# Changes to an antibody Fv directed at translation initiation factor IF-1

Target, bacterial translation initiation factor IF-1: MSKKDVIRARGEVTEVLPDSMYRVKLDNDHDALCVASGRMRKNFIRVVVGDRVVVEFSPYDLTRGRIVYRET

Starting Fv, numbered sequentially along each chain: VH: QVQLQQSGPRLVRPSQTLSLTCAISGDSDSDTIHWDSWIRQSPSRGLEWLGRTVVRRRRRDDYAVSVKSRITVNPDTSRNQFTLQLNSVTPEDTALYYCARLSVSVSSFIRAFQYWGQGTLVTVSS VL: QSALTQPASVSGSPGQSITISCTGTSSDIGKNLYVSWYQQHPDKAPKVLLYEVSKRPSGVSSRFSGSKSGNTASLTISGLQAEDQADYHCSSYDSKGLWVFGGGTKLTVL

A model of the two together, with the target as the first chain:
Amino acid sequence: MSKKDVIRARGEVTEVLPDSMYRVKLDNDHDALCVASGRMRKNFIRVVVGDRVVVEFSPYDLTRGRIVYRET
Amino acid sequence: QVQLQQSGPRLVRPSQTLSLTCAISGDSDSDTIHWDSWIRQSPSRGLEWLGRTVVRRRRRDDYAVSVKSRITVNPDTSRNQFTLQLNSVTPEDTALYYCARLSVSVSSFIRAFQYWGQGTLVTVSS
Amino acid sequence: QSALTQPASVSGSPGQSITISCTGTSSDIGKNLYVSWYQQHPDKAPKVLLYEVSKRPSGVSSRFSGSKSGNTASLTISGLQAEDQADYHCSSYDSKGLWVFGGGTKLTVL
């Protein structure tokens, strides 16, 4: 797997939104709109309010994050 | 203390290419992402974002639909500069042109244009 | 015409509160968190006043606050001061990944 050119941040899911979208409060106090990663969707990993997550942002589109990992 | 300094001609004739340069100083944070943009201002249209360049491992440029066919924003990372080229100008391109930088990192995630050049009033007339 | 609609002008007296509106669509302001406000004094470049609807960068007075509801964002200035006389611009990031600005609002402090 090649190295990714992404900004990685941690946060907590504050809201589950329609169309598999999520609102995440990042540890830096910024809010982010996020989607579940393709890998998480393929594996039917559910994300609920209160979950701690790892979010990635493309340097080319900072408006939407991607949840890549749910911490237990 | 990041500073953006603009340079370029103030008078351009119709049909010619408008070229402006934005030089950046005071930037020392290499893990910060920069969106380098040109924004112009006129009394009739207010602020108008024209386009940007983002240079990381790859380069991505995005342009406003209104100018997409005529615009290029070129990075010059070796000189810490970026340029605007706007082809085939008309008097409607007369405006005050700004360069602006949006910068984000994990520690400073402000998705707004924090840094602006001083502005260059460009007149397009014959 | 600008992509976001602002009143052309507003006025207020020192000490009052005023509100400037910025109306867009469900594909920009209505959908995302990325509403910004810029203050611009005459012959000066714009300066970031608010980002993410209501957050203030370091050095911006708490007299400036922001909110949004539906497709409309609002900037409120409390305790109006003479130095607040300026142009105010809203901006958003639309669903196609492009920045858009409002037409600007001239604030006069009487």
């Amino acid at each position: 797997m090649s190295k990714k050119d992404v900004i990685r941040a941690r946060g907590e899911v504050t809201e589950v939104l329609p169309d598999s979208m999520y609102r995440v409060k990042l540890d830096n106090d910024h809010d982010a709109l996020c989607v579940a990663s393709g890998r998480m969707r393929k594996n039917f990993i559910r994300v609920v309010v209160g979950d701690r997550v790892v979010v990635e942002f493309s340097p080319y589109d900072l408006t939407r994050g991607r949840i890549v990992y749910r911490e237990t | 203390q990041v500073q953006l300094q603009q340079s370029g001609p103030r008078l351009v004739r119709p049909s010619q290419t408008l070229s402006l340069t934005c030089a950046i100083s005071g930037d020392s944070d290499s893990d910060t992402i920069h969106w380098d943009s040109w924004i112009r201002q006129s009394p009739s249209r207010g602020l108008e974002w024209l386009g940007r360049t983002v240079v990381r491992r790859r380069r991505r440029d995005d342009y406003a639909v209104s100018v997409k066919s005529r615009i290029t924003v070129n990075p010059d990372t070796s000189r810490n500069q970026f340029t605007l080229q706007l082809n085939s100008v008309t008097p409607e391109d007369t405006a005050l042109y700004y360069c602006a930088r949006l910068s984000v990192s994990v520690s400073s995630f402000i998705r707004a244009f924090q840094y602006w050049g001083q502005g260059t009033l460009v007149t397009v007339s014959s | 015409q600008s992509a976001l609609t602002q009143p052309a002008s507003v006025s207020g007296s020192p000490g009052q509160s005023i509100t400037i509106s910025c109306t867009g669509t469900s594909s920009d302001i209505g959908k995302n968190l990325y509403v910004s406000w810029y203050q611009q004094h005459p012959d000066k470049a714009p300066k970031v006043l608010l980002y993410e609807v209501s957050k203030r960068p370091s050095g911006v007075s708490s007299r400036f606050s922001g909110s949004k509801s539906g497709n409309t964002a609002s900037l409120t200035i409390s305790g109006l001061q003479a130095e607040d006389q300026a142009d105010y611009h809203c901006s958003s990031y639309d669903s196609k990944g492009l920045w858009v600005f409002g037409g600007g609002t001239k604030l006069t402090v009487l």

All structures and outcomes below are computed predictions, not laboratory measurements.

Variant 1. According to the structural model, heavy-chain R57L leaves binding essentially unaffected. In CDR-H2, Arg57 lies against target Lys3 and Asp5 and hydrogen-bonds to both, whereas leucine simply rests on Asp5. Those hydrogen bonds near the target's N-terminus therefore seem dispensable here. The starting Fv remains the baseline.

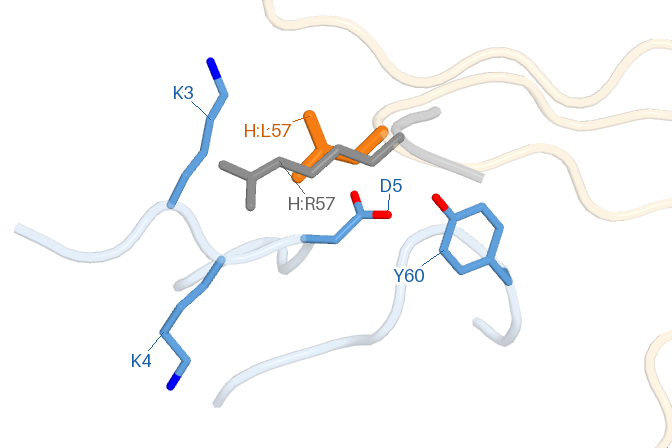
Heavy-chain R57L, with the old side chain in gray, the new one in orange, and target Lys3, Lys4, Asp5 and Tyr60 in blue. Each close-up shows one of several predicted models, with close polar atoms joined by dashes; the text counts only contacts that most of the models share.

Variant 2. With heavy-chain R60L, the baseline is predicted to be matched as a binder. Arginine and leucine at this CDR-H2 position both lean on target Tyr60. The contact probably uses the hydrocarbon stem of arginine, which leucine can imitate, and has little need of its charge. The change is not kept.

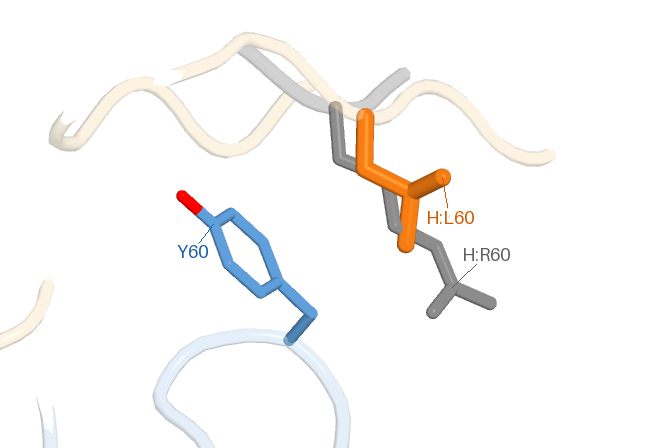
Heavy-chain R60L beside target Tyr60.

Variant 3. If heavy-chain V54N is tested, it is expected to come out far behind the baseline. Val54 of CDR-H2 sits against target Tyr60, and with asparagine the complex cannot be modelled reliably, so no new contacts can be described. One plausible reason is that a polar amide, which is costly to remove from water, suits the aromatic ring less well than valine does. Val54 stays.

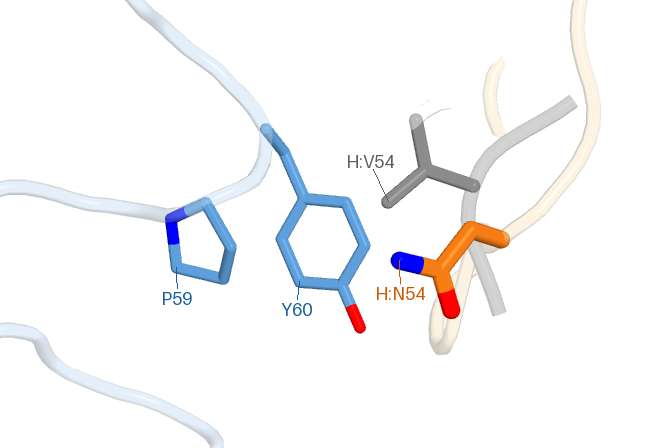
Heavy-chain V54N with target Pro59 and Tyr60.

Variant 4. The heavy-chain V54I + light-chain Y34F variant, set against the baseline, is a stronger predicted binder. Heavy-chain Ile54 still meets target Tyr60. In CDR-L1, Phe34 stays against target Thr63 but lacks the hydroxyl with which tyrosine bonds to that residue's backbone. Elsewhere, heavy-chain Ile33 reaches target Leu62, and heavy-chain Arg52 loses its hydrogen bond to the target Tyr60 backbone. A better nonpolar fit may outweigh the lost polar contacts, although this comparison cannot credit either change alone. Both enter the baseline.

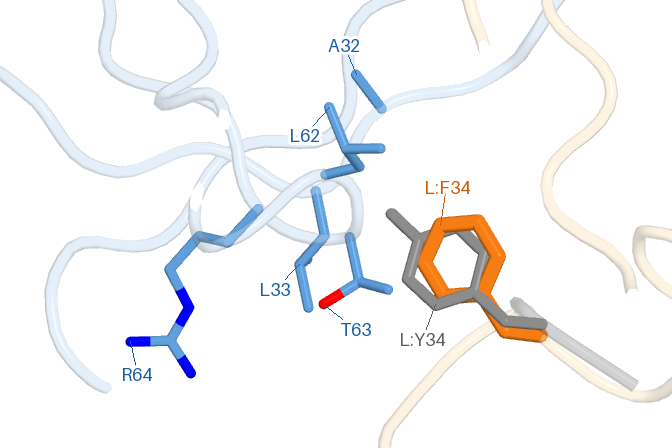
Light-chain Y34F with target Ala32, Leu33, Leu62, Thr63 and Arg64.

Variant 5. Following heavy-chain W35N+R57L, the Fv is predicted to bind far less tightly. Trp35 of CDR-H1 hydrogen-bonds to the backbone of target Pro59 and spreads over target Tyr60, Asp61 and Leu62, while the much smaller asparagine makes no stable contact. Heavy-chain Leu57 touches target Lys3 and Asp5 without arginine's bond to the Lys3 backbone. Because R57L alone is neutral in the starting Fv, removal of the tryptophan is the likelier cause. Neither change is kept.

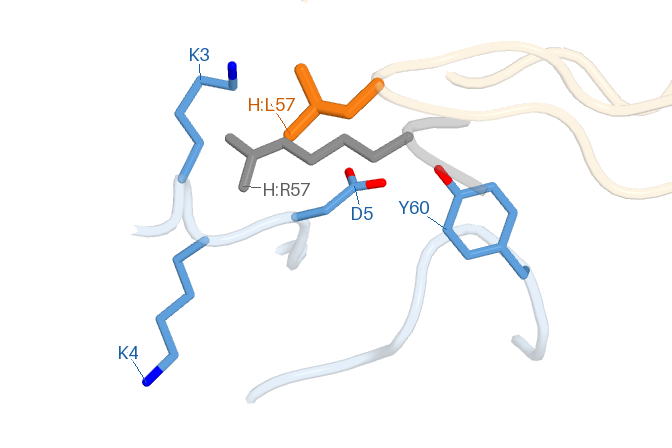
Heavy-chain R57L with target Lys3, Lys4, Asp5 and Tyr60.

Variant 6. Computationally, heavy-chain L102K+F109M is predicted to weaken binding. In CDR-H3, Phe109 nestles among target Ile7, Leu26, His30 and Phe57. Methionine retains His30 and Phe57 but loses the aliphatic partners. Heavy-chain Leu102 only grazes target Leu62, and lysine finds no lasting contact. The cost may come from replacing a broad ring with a flexible chain, from placing a charge near a nonpolar surface, or from both. The baseline stands.

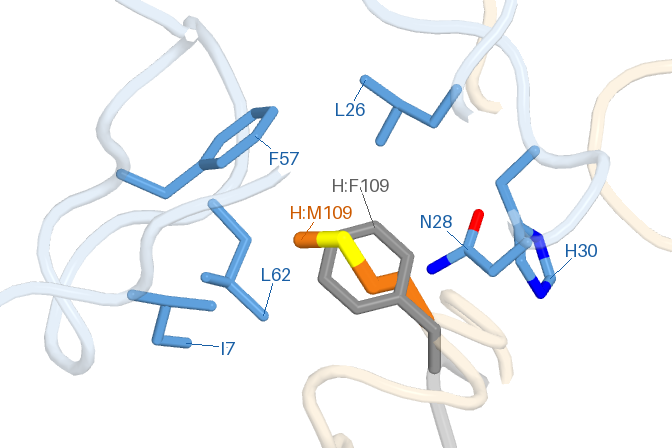
Heavy-chain F109M among target Ile7, Leu26, Asn28, His30, Phe57 and Leu62.

Variant 7. According to the model, heavy-chain I33L greatly decreases binding. Ile33 of CDR-H1 contacts target Ile7, Pro59 and Leu62, and leucine no longer reaches Leu62. Heavy-chain Phe109 also parts from target Ile7, among other shifts. The two side chains are isomers of similar hydrophobicity, so the penalty probably reflects shape, with the β-branched isoleucine fitting this patch better. Ile33 is retained.

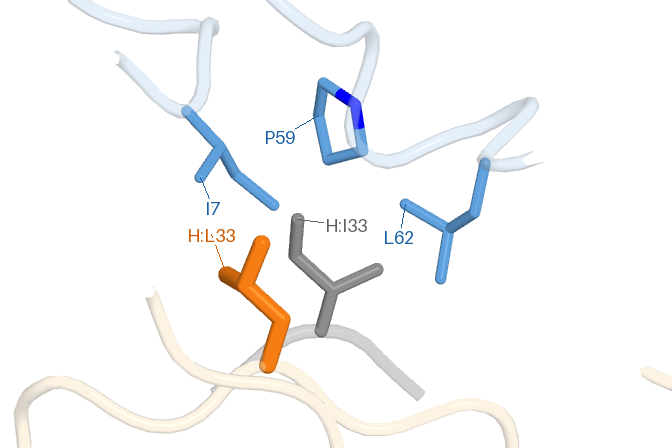
Heavy-chain I33L with target Ile7, Pro59 and Leu62.

Variant 8. If tested, heavy-chain V104I is expected to fall behind the baseline. Either residue at this CDR-H3 position touches target Leu62. With isoleucine, however, heavy-chain Ile33 loses target Leu62 and heavy-chain Phe109 loses target Leu26. The extra carbon brings no new partner and may crowd its neighbors away from theirs. Val104 stays.

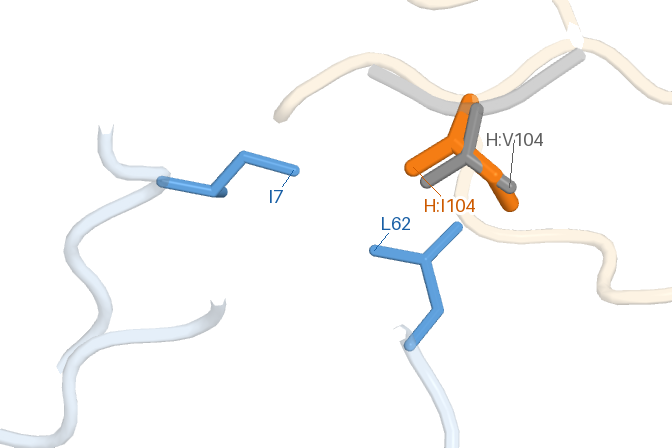
Heavy-chain V104I with target Ile7 and Leu62.

Variant 9. With heavy-chain R111F, the baseline is predicted to be outperformed. Arg111 of CDR-H3 lies on target Leu62 and hydrogen-bonds to the backbones of target Asp31 and Leu62. Phenylalanine gives up those bonds and covers Leu62 and Thr63. Heavy-chain Phe109 trades target Ile7 and Leu26 for Leu62, and light-chain Lys55 gains a salt bridge to target Asp31. An aromatic ring plausibly suits the surface around Leu62 better than a charged group that must shed water to sit there. R111F joins the baseline.

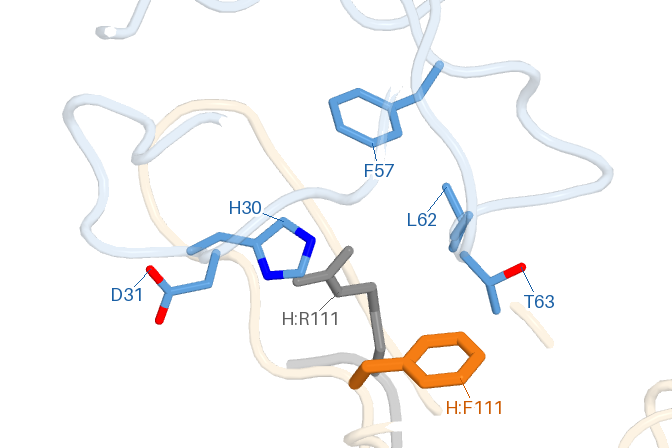
Heavy-chain R111F with target His30, Asp31, Phe57, Leu62 and Thr63.

Variant 10. The heavy-chain R56L variant is modelled as a weaker binder than the baseline. Arg56 of CDR-H2 runs along target Pro59 and Tyr60 and forms a salt bridge with target Asp5. Leucine keeps Pro59 and Tyr60 and touches target Lys3, but cannot pair with an acid. Heavy-chain Arg57 takes up a salt bridge to Asp5, apparently without making good the loss. The change is dropped.

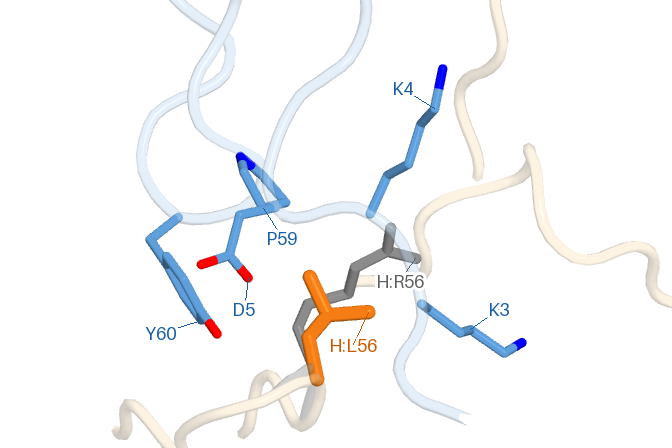
Heavy-chain R56L with target Lys3, Lys4, Asp5, Pro59 and Tyr60.

Variant 11. Following heavy-chain V106A, the Fv is predicted to bind more tightly. This CDR-H3 residue hydrogen-bonds to target Asn28 through its own backbone, so trimming the side chain leaves the bond intact. Nearby, heavy-chain Val104 now reaches target Ile7, which suggests that a smaller residue lets the loop settle closer to the target. V106A is carried forward.

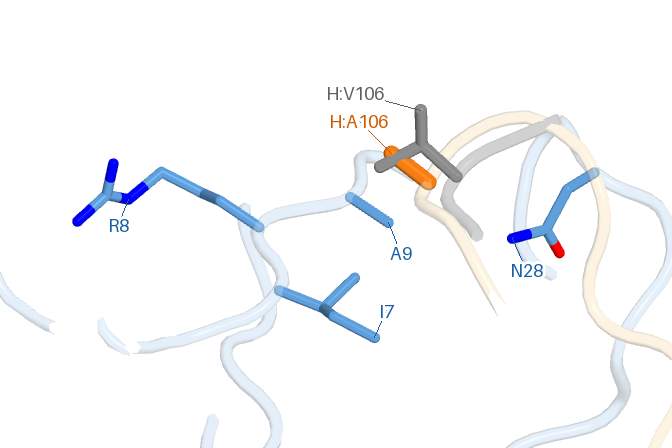
Heavy-chain V106A with target Ile7, Arg8, Ala9 and Asn28.

Variant 12. In the calculations, heavy-chain R56H + light-chain K55R is predicted to weaken binding sharply. Heavy-chain His56 still touches target Asp5, Pro59 and Tyr60, but this shorter, mostly neutral side chain forms no salt bridge. In CDR-L2, Arg55 reproduces lysine's hydrogen bond to the target Asp29 backbone and its salt bridge to target Asp31. Other losses include the contact of heavy-chain Val104 with target Ile7. The missing Asp5 bridge echoes variant 10, though the light-chain change may share the cost. Both are discarded.

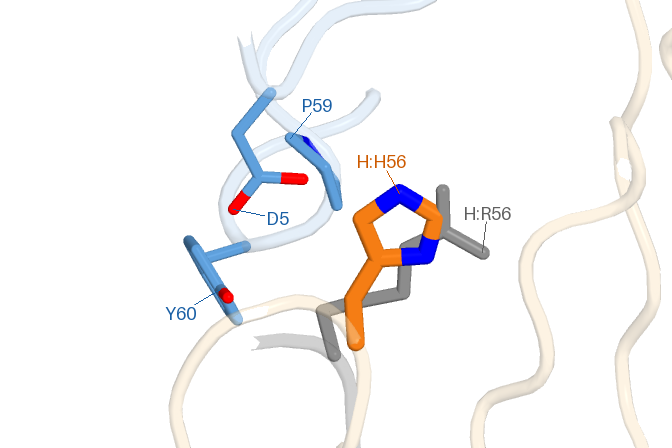
Heavy-chain R56H with target Asp5, Pro59 and Tyr60.

Variant 13. According to the structural model, heavy-chain A106V+S107I decreases binding. The backbone bond from heavy-chain position 106 to target Asn28 persists, and position 107 only brushes Asn28 as either serine or isoleucine. Heavy-chain Val104 loses target Ile7. Undoing variant 11 could account for the result, leaving the effect of S107I uncertain. The baseline is unchanged.

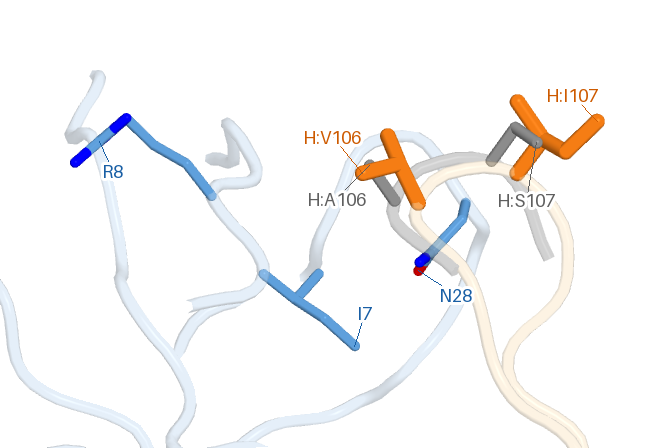
Heavy-chain A106V+S107I with target Ile7, Arg8 and Asn28.

Variant 14. If heavy-chain A106I is made, the baseline is expected to remain the better binder. Again the backbone bond to target Asn28 survives while heavy-chain Val104 separates from target Ile7. Valine and isoleucine thus behave alike, supporting the inference that β-branched bulk at position 106 hinders close approach of the loop. Ala106 stays.

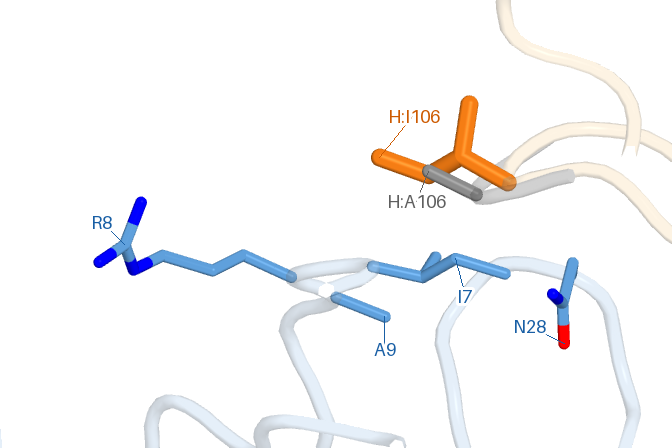
Heavy-chain A106I with target Ile7, Arg8, Ala9 and Asn28.

Variant 15. If tested, heavy-chain W35I+V104M is predicted to come out behind the baseline. Ile35 merely skims target Pro59 and Leu62, losing tryptophan's hydrogen bond to the Pro59 backbone and its contact with target Tyr60. Heavy-chain Met104 holds target Leu62 but not Ile7. New contacts from CDR-H2 arginines to Tyr60 do not appear to compensate. Either change could be responsible, and neither is adopted.

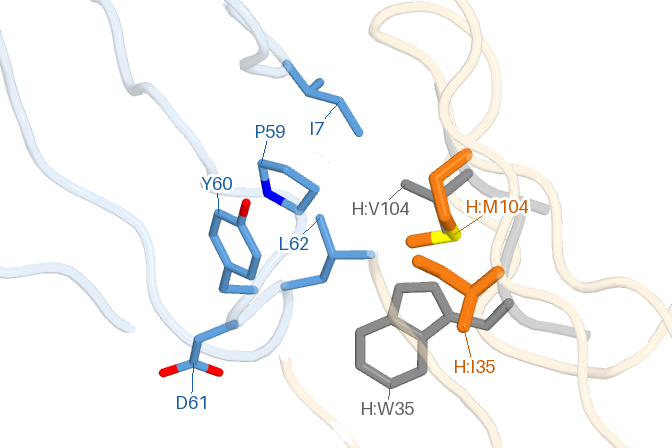
Heavy-chain W35I+V104M with target Ile7, Pro59, Tyr60, Asp61 and Leu62.

Variant 16. The heavy-chain V104Y + light-chain L33K variant, set against the baseline, is a far weaker predicted binder. Heavy-chain Tyr104 keeps valine's partners, target Ile7 and Leu62, but heavy-chain Phe109 loses target Phe57. In CDR-L1, Leu33 lightly touches target Arg23 and Asp31, whereas lysine brings a positive charge against Arg23. Crowding in CDR-H3 and charge repulsion are both plausible and cannot be separated here. The pair is rejected.

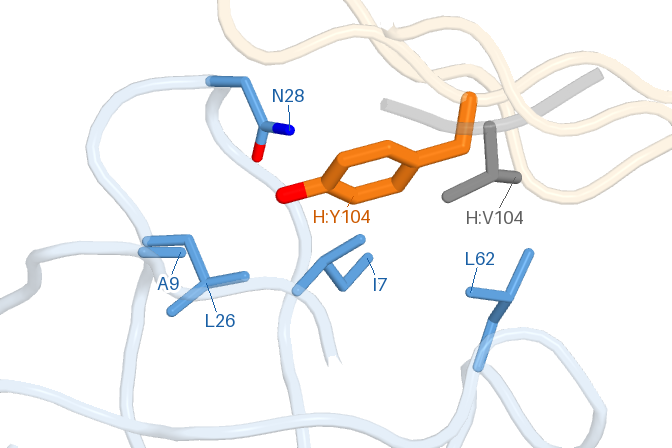
Heavy-chain V104Y with target Ile7, Ala9, Leu26, Asn28 and Leu62.

Variant 17. Following heavy-chain R58G + light-chain K55E, the Fv is expected to bind less tightly. In CDR-H2, Gly58 preserves the main-chain hydrogen bond to target Tyr60. Light-chain Glu55 loses both the bond to the target Asp29 backbone and the salt bridge to target Asp31, and finds no steady replacement. Charge reversal beside these acids is the more evident explanation, although glycine may also loosen its loop. Neither change is kept.

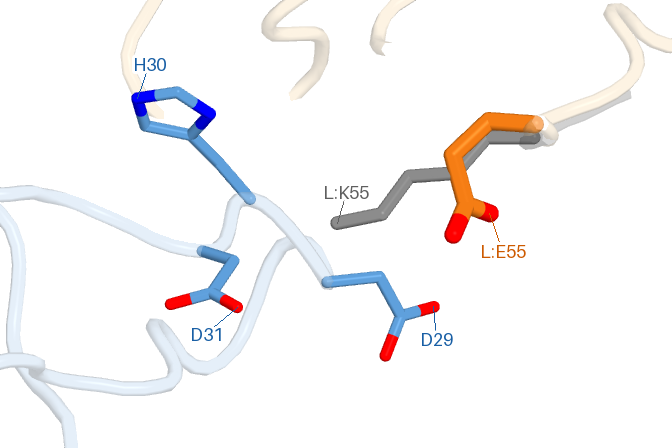
Light-chain K55E with target Asp29, His30 and Asp31.

Variant 18. Computationally, heavy-chain I54V is predicted to leave binding about unchanged. Valine rests on target Tyr60 as isoleucine does, so either seems adequate. This reversal hints that light-chain Y34F supplies the gain in variant 4, although the surrounding sequence now differs. The baseline keeps Ile54.

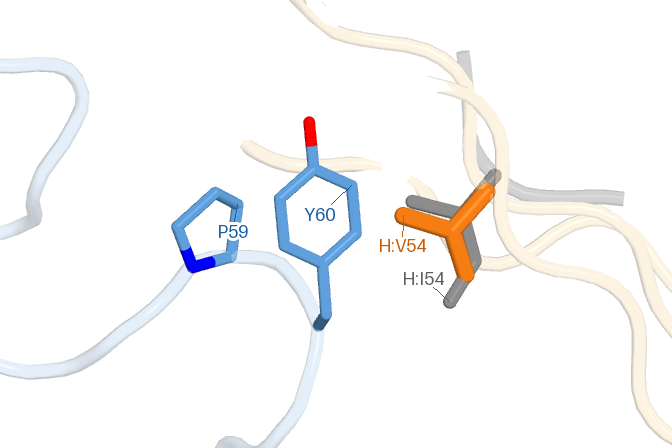
Heavy-chain I54V with target Pro59 and Tyr60.

The best design overall is variant 11, which carries heavy-chain V54I+V106A+R111F and light-chain Y34F. It is predicted to bind far better than the starting Fv, and its interface is modelled with confidence.

Final sequence: VH: QVQLQQSGPRLVRPSQTLSLTCAISGDSDSDTIHWDSWIRQSPSRGLEWLGRTIVRRRRRDDYAVSVKSRITVNPDTSRNQFTLQLNSVTPEDTALYYCARLSVSASSFIFAFQYWGQGTLVTVSS VL: QSALTQPASVSGSPGQSITISCTGTSSDIGKNLFVSWYQQHPDKAPKVLLYEVSKRPSGVSSRFSGSKSGNTASLTISGLQAEDQADYHCSSYDSKGLWVFGGGTKLTVL

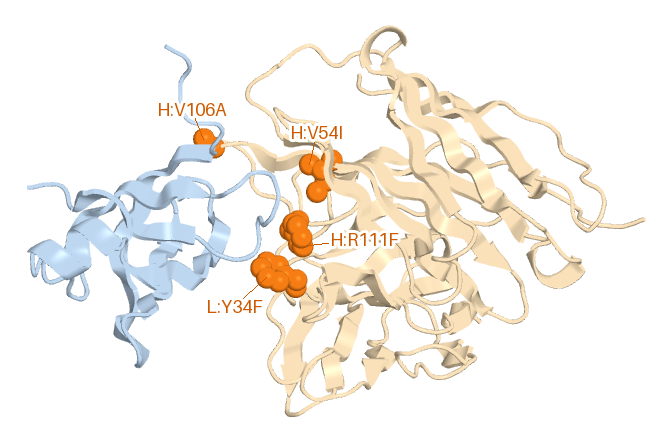
The whole final complex, with the target in pale blue, the Fv in pale orange, and side chains that differ from the start as orange spheres.

For this target, the predictions favor a closely fitted nonpolar surface over Ile7 and the loop from Pro59 to Thr63. On the heavy chain, that means β-branched Ile33, the large hydrogen-bonding ring of Trp35, valine or isoleucine at 54, compact Val104, and phenylalanine in place of arginine at 111. Alanine is preferred at heavy-chain 106, where the backbone makes the contact. Heavy-chain Phe109 and light-chain Phe34 extend the aromatic surface to target His30, although the evidence for them, as for Trp35, comes from paired changes.

Around this core, the predictions favor positive charges facing the target's acids: heavy-chain Arg56 at target Asp5 and, less certainly, light-chain Lys55 at target Asp31. Heavy-chain Arg57 and Arg60 seem less demanding, since each can become leucine in the starting Fv. The models disfavor leucine at heavy-chain 33, asparagine at heavy-chain 54, loss of the charge at heavy-chain 56, and added bulk at heavy-chain 104 or 106. Paired changes also argue against shrinking heavy-chain Trp35, placing an acid at light-chain 55, or setting a lysine at light-chain 33 beside target Arg23.